# Shaping a minibinder against the cysteine protease YraA

The surface of the cysteine protease YraA considered here is built from helices, with strands and loops alongside. It is rich in glutamate, aspartate and lysine, interspersed with nonpolar patches of proline, valine, alanine and aromatic rings. A helical minibinder of 75 residues covers it.

Target sequence: MSKKIAILATNGFEEVELSSPKEYLEKQGWQADVVSPESGSIKSWASTDWGKDYKVDQELKNVKATDYDALVLPGGVINPDKLRTDENALSFIKDFFEAGKPVAAICHGPQILISAGLVKGRKMTSYPSIKIDLINAGADWHDQEVVVDKGLVTSRNPDDLPAFNKKMVEEIKEGKH

Starting binder sequence: GFRLSPSERRLYRRFLRSDYYKRNREYYEDFDEDEILLYASEYRFFQGGFASAEERREYYELQVRLRERRRRARQ

In silico complex, binder last:
Amino acid sequence: MSKKIAILATNGFEEVELSSPKEYLEKQGWQADVVSPESGSIKSWASTDWGKDYKVDQELKNVKATDYDALVLPGGVINPDKLRTDENALSFIKDFFEAGKPVAAICHGPQILISAGLVKGRKMTSYPSIKIDLINAGADWHDQEVVVDKGLVTSRNPDDLPAFNKKMVEEIKEGKH
Amino acid sequence: GFRLSPSERRLYRRFLRSDYYKRNREYYEDFDEDEILLYASEYRFFQGGFASAEERREYYELQVRLRERRRRARQ
């Protein structure tokens, strides 16, 4: 069955944390849109320097969570730091949780979920630098390559992408939780 | 035909011998050579530590070519 996935990002996302999930979702025959507060393109971050431009498929203001079956939140340092202060981004994310739709977040991506108030009581992982932030916000943090909690899929860094991508697709195929 | 350049083949072979690939061999079973090479180039770019700006640019350009090649193959 065909699925539509939103990958929510802005400038400074960790390149492989967007490109790898996007390609894996497309390998399933699904549509994976880059959704952003920005118009035109967003620039990736690759390790210690800026990467390249990625086309924005849909501006955030022009879509709703009801347009998509699932949400992906890549990391990077800059990207989640910007998104976590964008009220439209937080509202969009909250709507996926309210609908019980799968959400997959990697690296620093879970930082956005803290600001949205969505981590209390959830089993999850993340990039290690935000572990204590998640714990203080009430999350049950685990040091595993992938943690799944009723449609919420989380991983730590690009080394975890194989496990992240497999569990993400499994949760999307299961549908709403 | 000759799909991979010598440098692309070296990157591909180096990736297949890595511990990272070996730990995840089952995941890559359904990937073709271009898919594996694209990820290997992106992962190398993520690792950083290039000897020069020219070397970094060469990997960037490789990624662009591979993505375009894959896009055309899927259409």

Every effect reported here rests on how a predicted interface is rated, so structures and outcomes alike are computed, not measured. Each mutant is compared with the reference, the best design up to that point, and all mutations are in the binder.

## Helix 3 beside the target's Asp159 and Glu23

Tyr43→Phe removes the hydroxyl from a helix 3 residue that hydrogen-bonds to the target's Asp159. The mutation is predicted to be severely damaging. The mutant cannot be placed reliably on YraA, so its contacts are unknown. Since the ring is retained, the lost polar group is the likely cause.

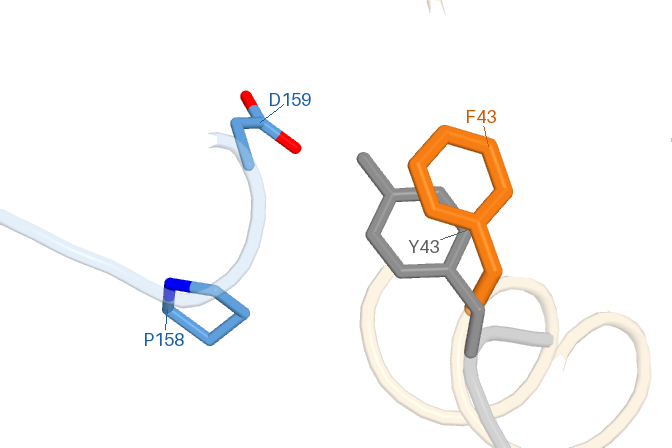
Tyr43→Phe overlaid on the reference pose, with the old side chain in gray, the new one in orange and the target's Pro158 and Asp159 in blue. In every panel, a dashed line is a polar contact in that particular model; some don't hold up in repeat predictions, and the text doesn't count them.

Leu38→Lys puts a positive charge on the same helix, where leucine only grazes the target's Glu23. Predicted binding is weaker. No dependable pose emerges, and the leucine's marginal contact does not explain the loss.

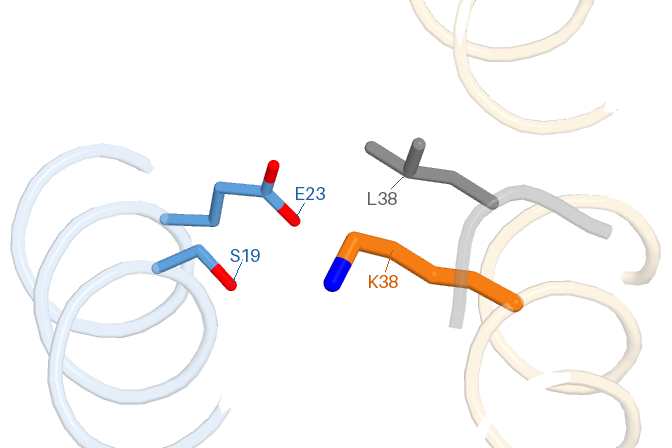
Leu38→Lys near the target's Ser19 and Glu23.

Tyr43→Asn replaces the tyrosine that bonds to the target's Asp159 with a small amide. This is predicted to be deleterious, though less so than phenylalanine. The binding geometry is uncertain. Asparagine can donate a hydrogen bond, but it may be too short to do so here.

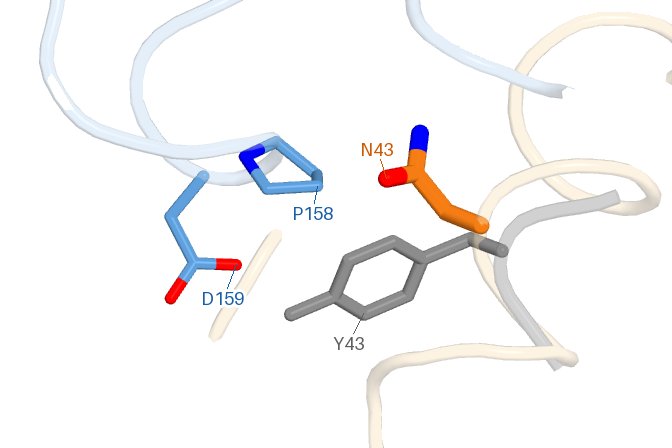
Tyr43→Asn with the target's Pro158 and Asp159.

Tyr43→His offers the same target aspartate an imidazole ring in place of the phenol. Predicted binding is much stronger, and this mutant becomes the reference. His43 keeps the hydrogen bond to Asp159, while the binder's Tyr20 gains one to that residue's backbone and its Phe46 now rests against the aspartate too. Elsewhere, binder Asp30 loses its backbone hydrogen bond to target Lys27, binder Tyr39 leaves target Val16 and Ser20, and binder Glu35 approaches the like-charged target Glu23.

Taken together, the substitutions suggest that position 43 needs a hydrogen-bonding group at a particular reach. Histidine, shorter than tyrosine and longer than asparagine, may let its neighbors settle around Asp159.

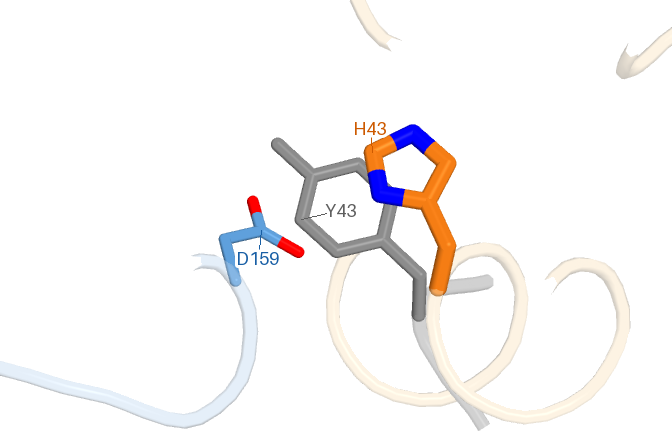
Tyr43→His at the target's Asp159, with the earlier binder overlaid on the new pose.

## The flanks: helix 4, helix 2 and the loop after helix 2

Val64→Glu introduces an acid on helix 4, where valine lies against the target's Lys52. The change is predicted to be highly deleterious relative to the His43 reference. Although a salt bridge looks plausible, no convincing complex forms. Valine may serve as a nonpolar partner for the lysine's hydrocarbon stem, a role that suits glutamate poorly.

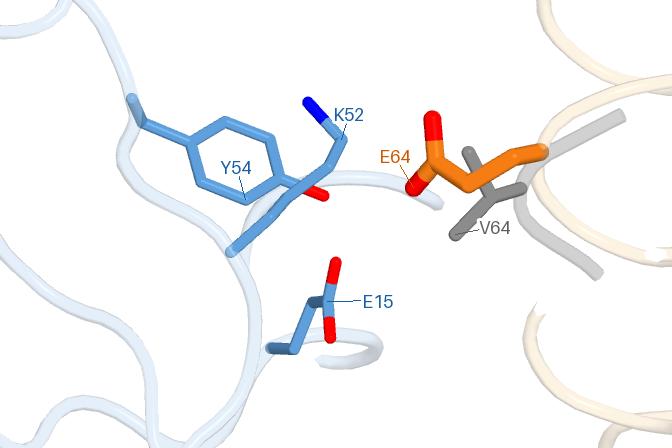
Val64→Glu superimposed on the reference pose, near the target's Glu15, Lys52 and Tyr54.

Phe31→Gln alters the loop between helices 2 and 3, where the phenyl ring meets the target's Tyr24. Predicted binding is far weaker, and the binder's placement becomes uncertain. A flexible, polar amide probably cannot replace the packing of one aromatic ring against another.

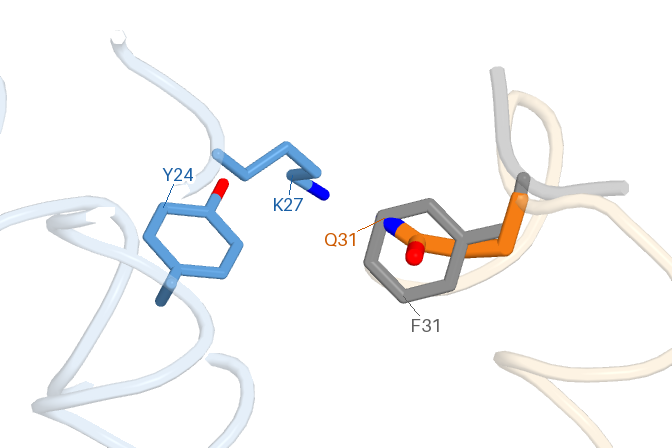
Phe31→Gln overlaid on the reference pose, beside the target's Tyr24 and Lys27.

Tyr27→Glu changes a helix 2 residue that hydrogen-bonds to the target's Glu145 and lies across its Pro162, Ala163 and Lys166. The mutation is predicted to be very damaging. There is no trustworthy pose to inspect, but glutamate presumably gives up the ring's broad contact and risks repelling Glu145.

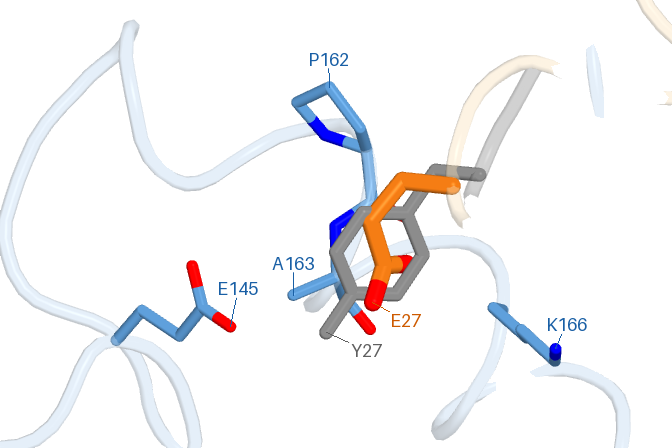
Tyr27→Glu on the reference pose, with the target's Glu145, Pro162, Ala163 and Lys166.

Arg67→Met removes a charge from helix 4, where arginine forms a salt bridge with the target's Glu15 and a hydrogen bond with its Ser19, packing against both. The mutant is expected to bind much more weakly, and its orientation is unresolved. Methionine keeps a long chain, which suggests that the charged, hydrogen-bonding tip is what matters.

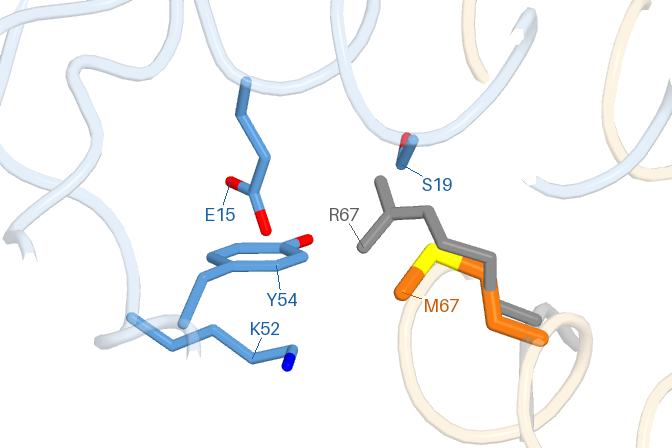
Arg67→Met overlaid on the reference pose, among the target's Glu15, Ser19, Lys52 and Tyr54.

Val64→Ala trims the side chain touching the target's Lys52 to a methyl group. It is predicted to be strongly deleterious, again without a reliable pose. Alanine adds no charge, so the simplest reading of both alanine and glutamate is that this position needs valine's nonpolar bulk.

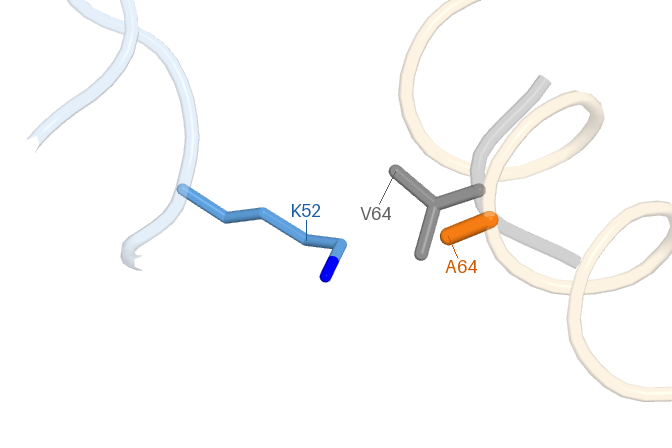
Val64→Ala on the reference pose, next to the target's Lys52.

## Aromatic rings near the target's Ala46 and Asp159

Phe45→Leu substitutes a smaller hydrophobic group for a helix 3 ring that covers the target's Ala46 and Ser47. Predicted binding is sharply weaker. Leu45 merely brushes those residues and the target's Glu15. Among other shifts, binder Phe46 loses contact with target Asp159, and binder Arg56 loses its hydrogen bond to target Thr48. Binder Glu42 gains a hydrogen bond to target Ser19 but nears the acidic Glu23. Leucine apparently lacks the reach and flat surface needed to seat this end of the helix.

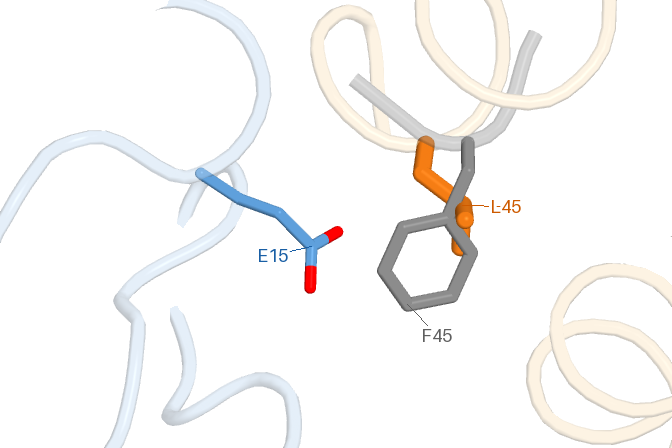
Phe45→Leu near the target's Glu15, with the earlier binder overlaid on the new pose.

Tyr20→His shortens the helix 2 residue that leans on the target's Asp159 and hydrogen-bonds to its backbone. The effect is predicted to be severely deleterious. The binder adopts a different pose, in which His20 contacts the target's Trp45 and Asp49 and hydrogen-bonds to the latter. Tyrosine's length may be needed to reach the Asp159 backbone. The exchange that suits position 43 thus does not transfer to another site, even one facing the same target residue.

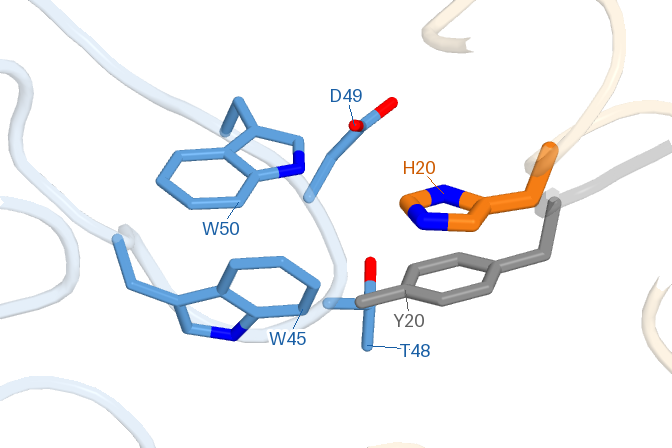
Tyr20→His by the target's Trp45, Thr48, Asp49 and Trp50, with the earlier binder superimposed on the new pose.

Phe46→Tyr adds a hydroxyl to a helix 3 ring that sits against the target's Asn157, Pro158 and Asp159. The mutation is predicted to be beneficial, and it joins His43 in the new reference. Tyr46 hydrogen-bonds to the target's Glu14 and contacts Glu14, Val16, Ser47 and Pro158. The binder's Arg67 loses its packing against target Glu15 but keeps the salt bridge. The gain probably comes from preserving an aromatic ring while supplying a donor to a nearby carboxylate.

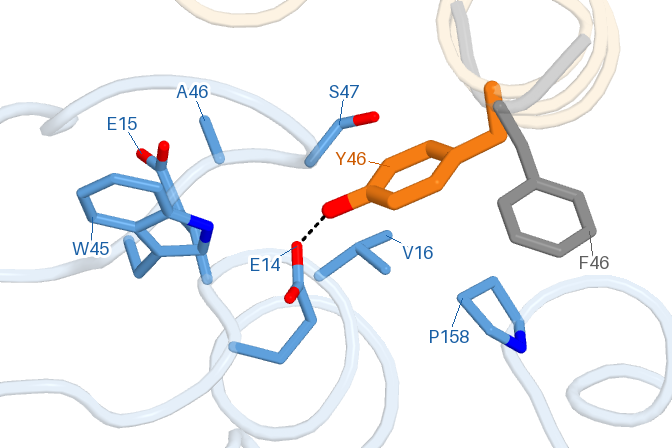
Phe46→Tyr among target residues including Glu14, Val16, Ser47 and Pro158.

## Around the target's Lys52, Val16 and Glu15

Val64→Glu is now made in the reference carrying His43 and Tyr46, where valine still touches the target's Lys52. Once more, predicted binding is far weaker and no clear pose results. The apparent need for nonpolar bulk here persists with Tyr46 present.

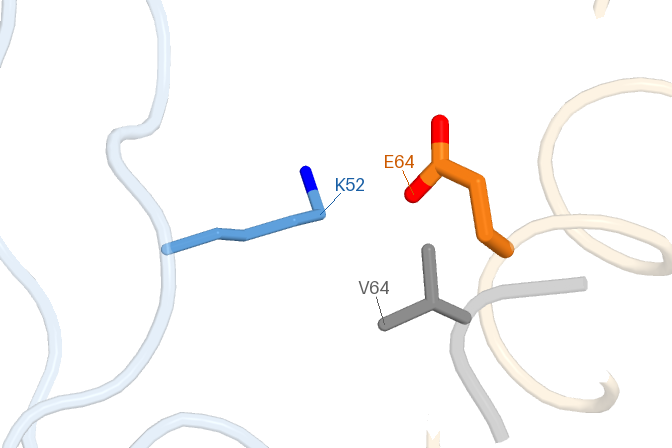
Val64→Glu overlaid on the updated reference pose, beside the target's Lys52.

Glu42→Arg reverses the charge of a helix 3 residue that rests on the target's Val16. This is predicted to be highly damaging. The mutant has no well-defined placement, and the original contact does not explain so large a loss. Arginine may simply be too bulky for the space.

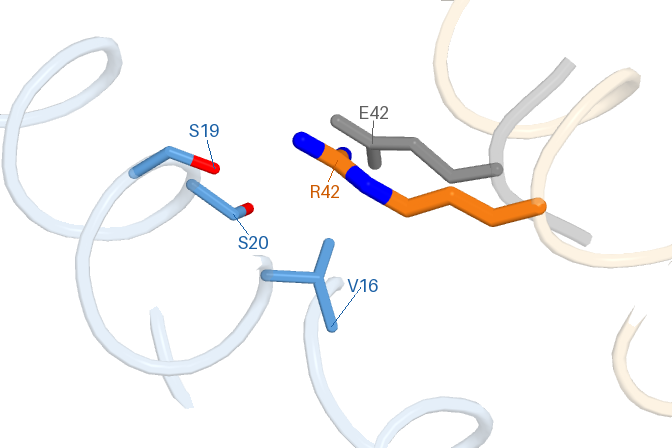
Glu42→Arg on the reference pose, with the target's Val16, Ser19 and Ser20.

Arg67→Tyr puts a ring where arginine pairs with the target's Glu15, touches its Ser19 and hydrogen-bonds to its Tyr54. Much weaker binding is predicted, with no reliable set of new contacts. Tyrosine can hydrogen-bond but, like methionine, has no positive charge, so both results point toward the salt bridge as the likely requirement.

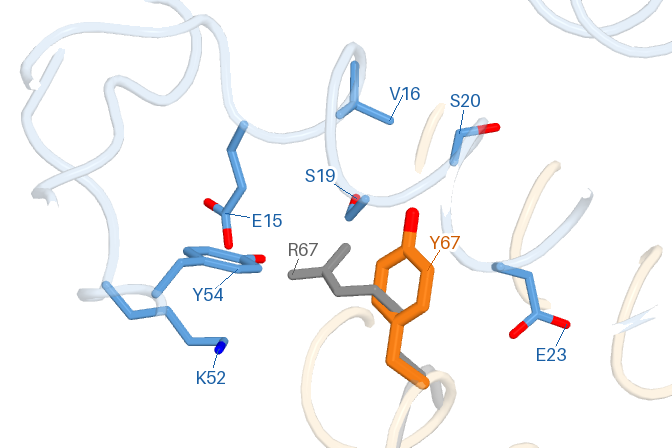
Arg67→Tyr superimposed on the reference pose, among target residues including Glu15, Ser19 and Tyr54.

## The interface as a whole

The best design of the series is Tyr43→His/Phe46→Tyr, whose predicted binding is much stronger than that of the starting binder and whose interface is modelled with confidence.

Final binder sequence: GFRLSPSERRLYRRFLRSDYYKRNREYYEDFDEDEILLYASEHRFYQGGFASAEERREYYELQVRLRERRRRARQ

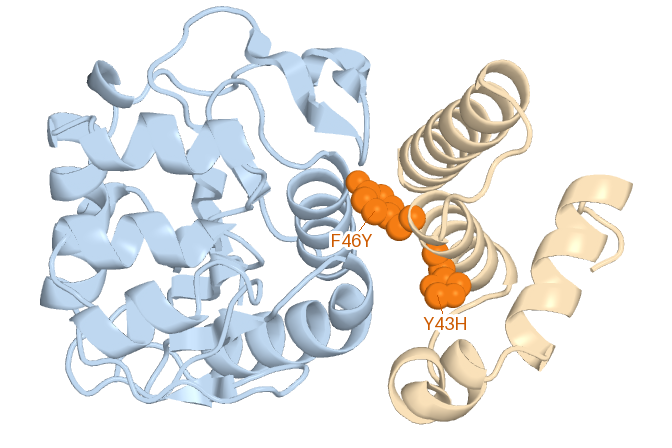
The whole final complex, with YraA in pale blue, the binder in pale orange and its His43 and Tyr46 side chains as orange spheres.

The predictions favor a binder that meets YraA's acidic residues with hydrogen-bonding rings. Binder His43 and Tyr20 engage the target's Asp159, binder Tyr46 reaches its Glu14, and binder Tyr27 reaches its Glu145. Nonpolar side chains of sufficient size support these bonds: Phe31 against the target's Tyr24, Phe45 against its Ala46, and Val64 against its Lys52.

Positive charge is favored at binder position 67, where arginine pairs with the target's Glu15. The binder's Arg70 and Arg74 also form modelled salt bridges with the target's Glu23 and Glu26 patch, although no mutant tests them. The target's acidity does not make positive charge welcome everywhere, as Leu38 and Glu42 are preferred to lysine and arginine, respectively.

The predictions also argue against shrinking binder positions 20, 45 or 64, placing acids at 27 or 64, or exchanging the ring at 31 for an amide. What they favor is intact packing, with a hydrogen-bond donor of suitable reach wherever a ring faces a target carboxylate.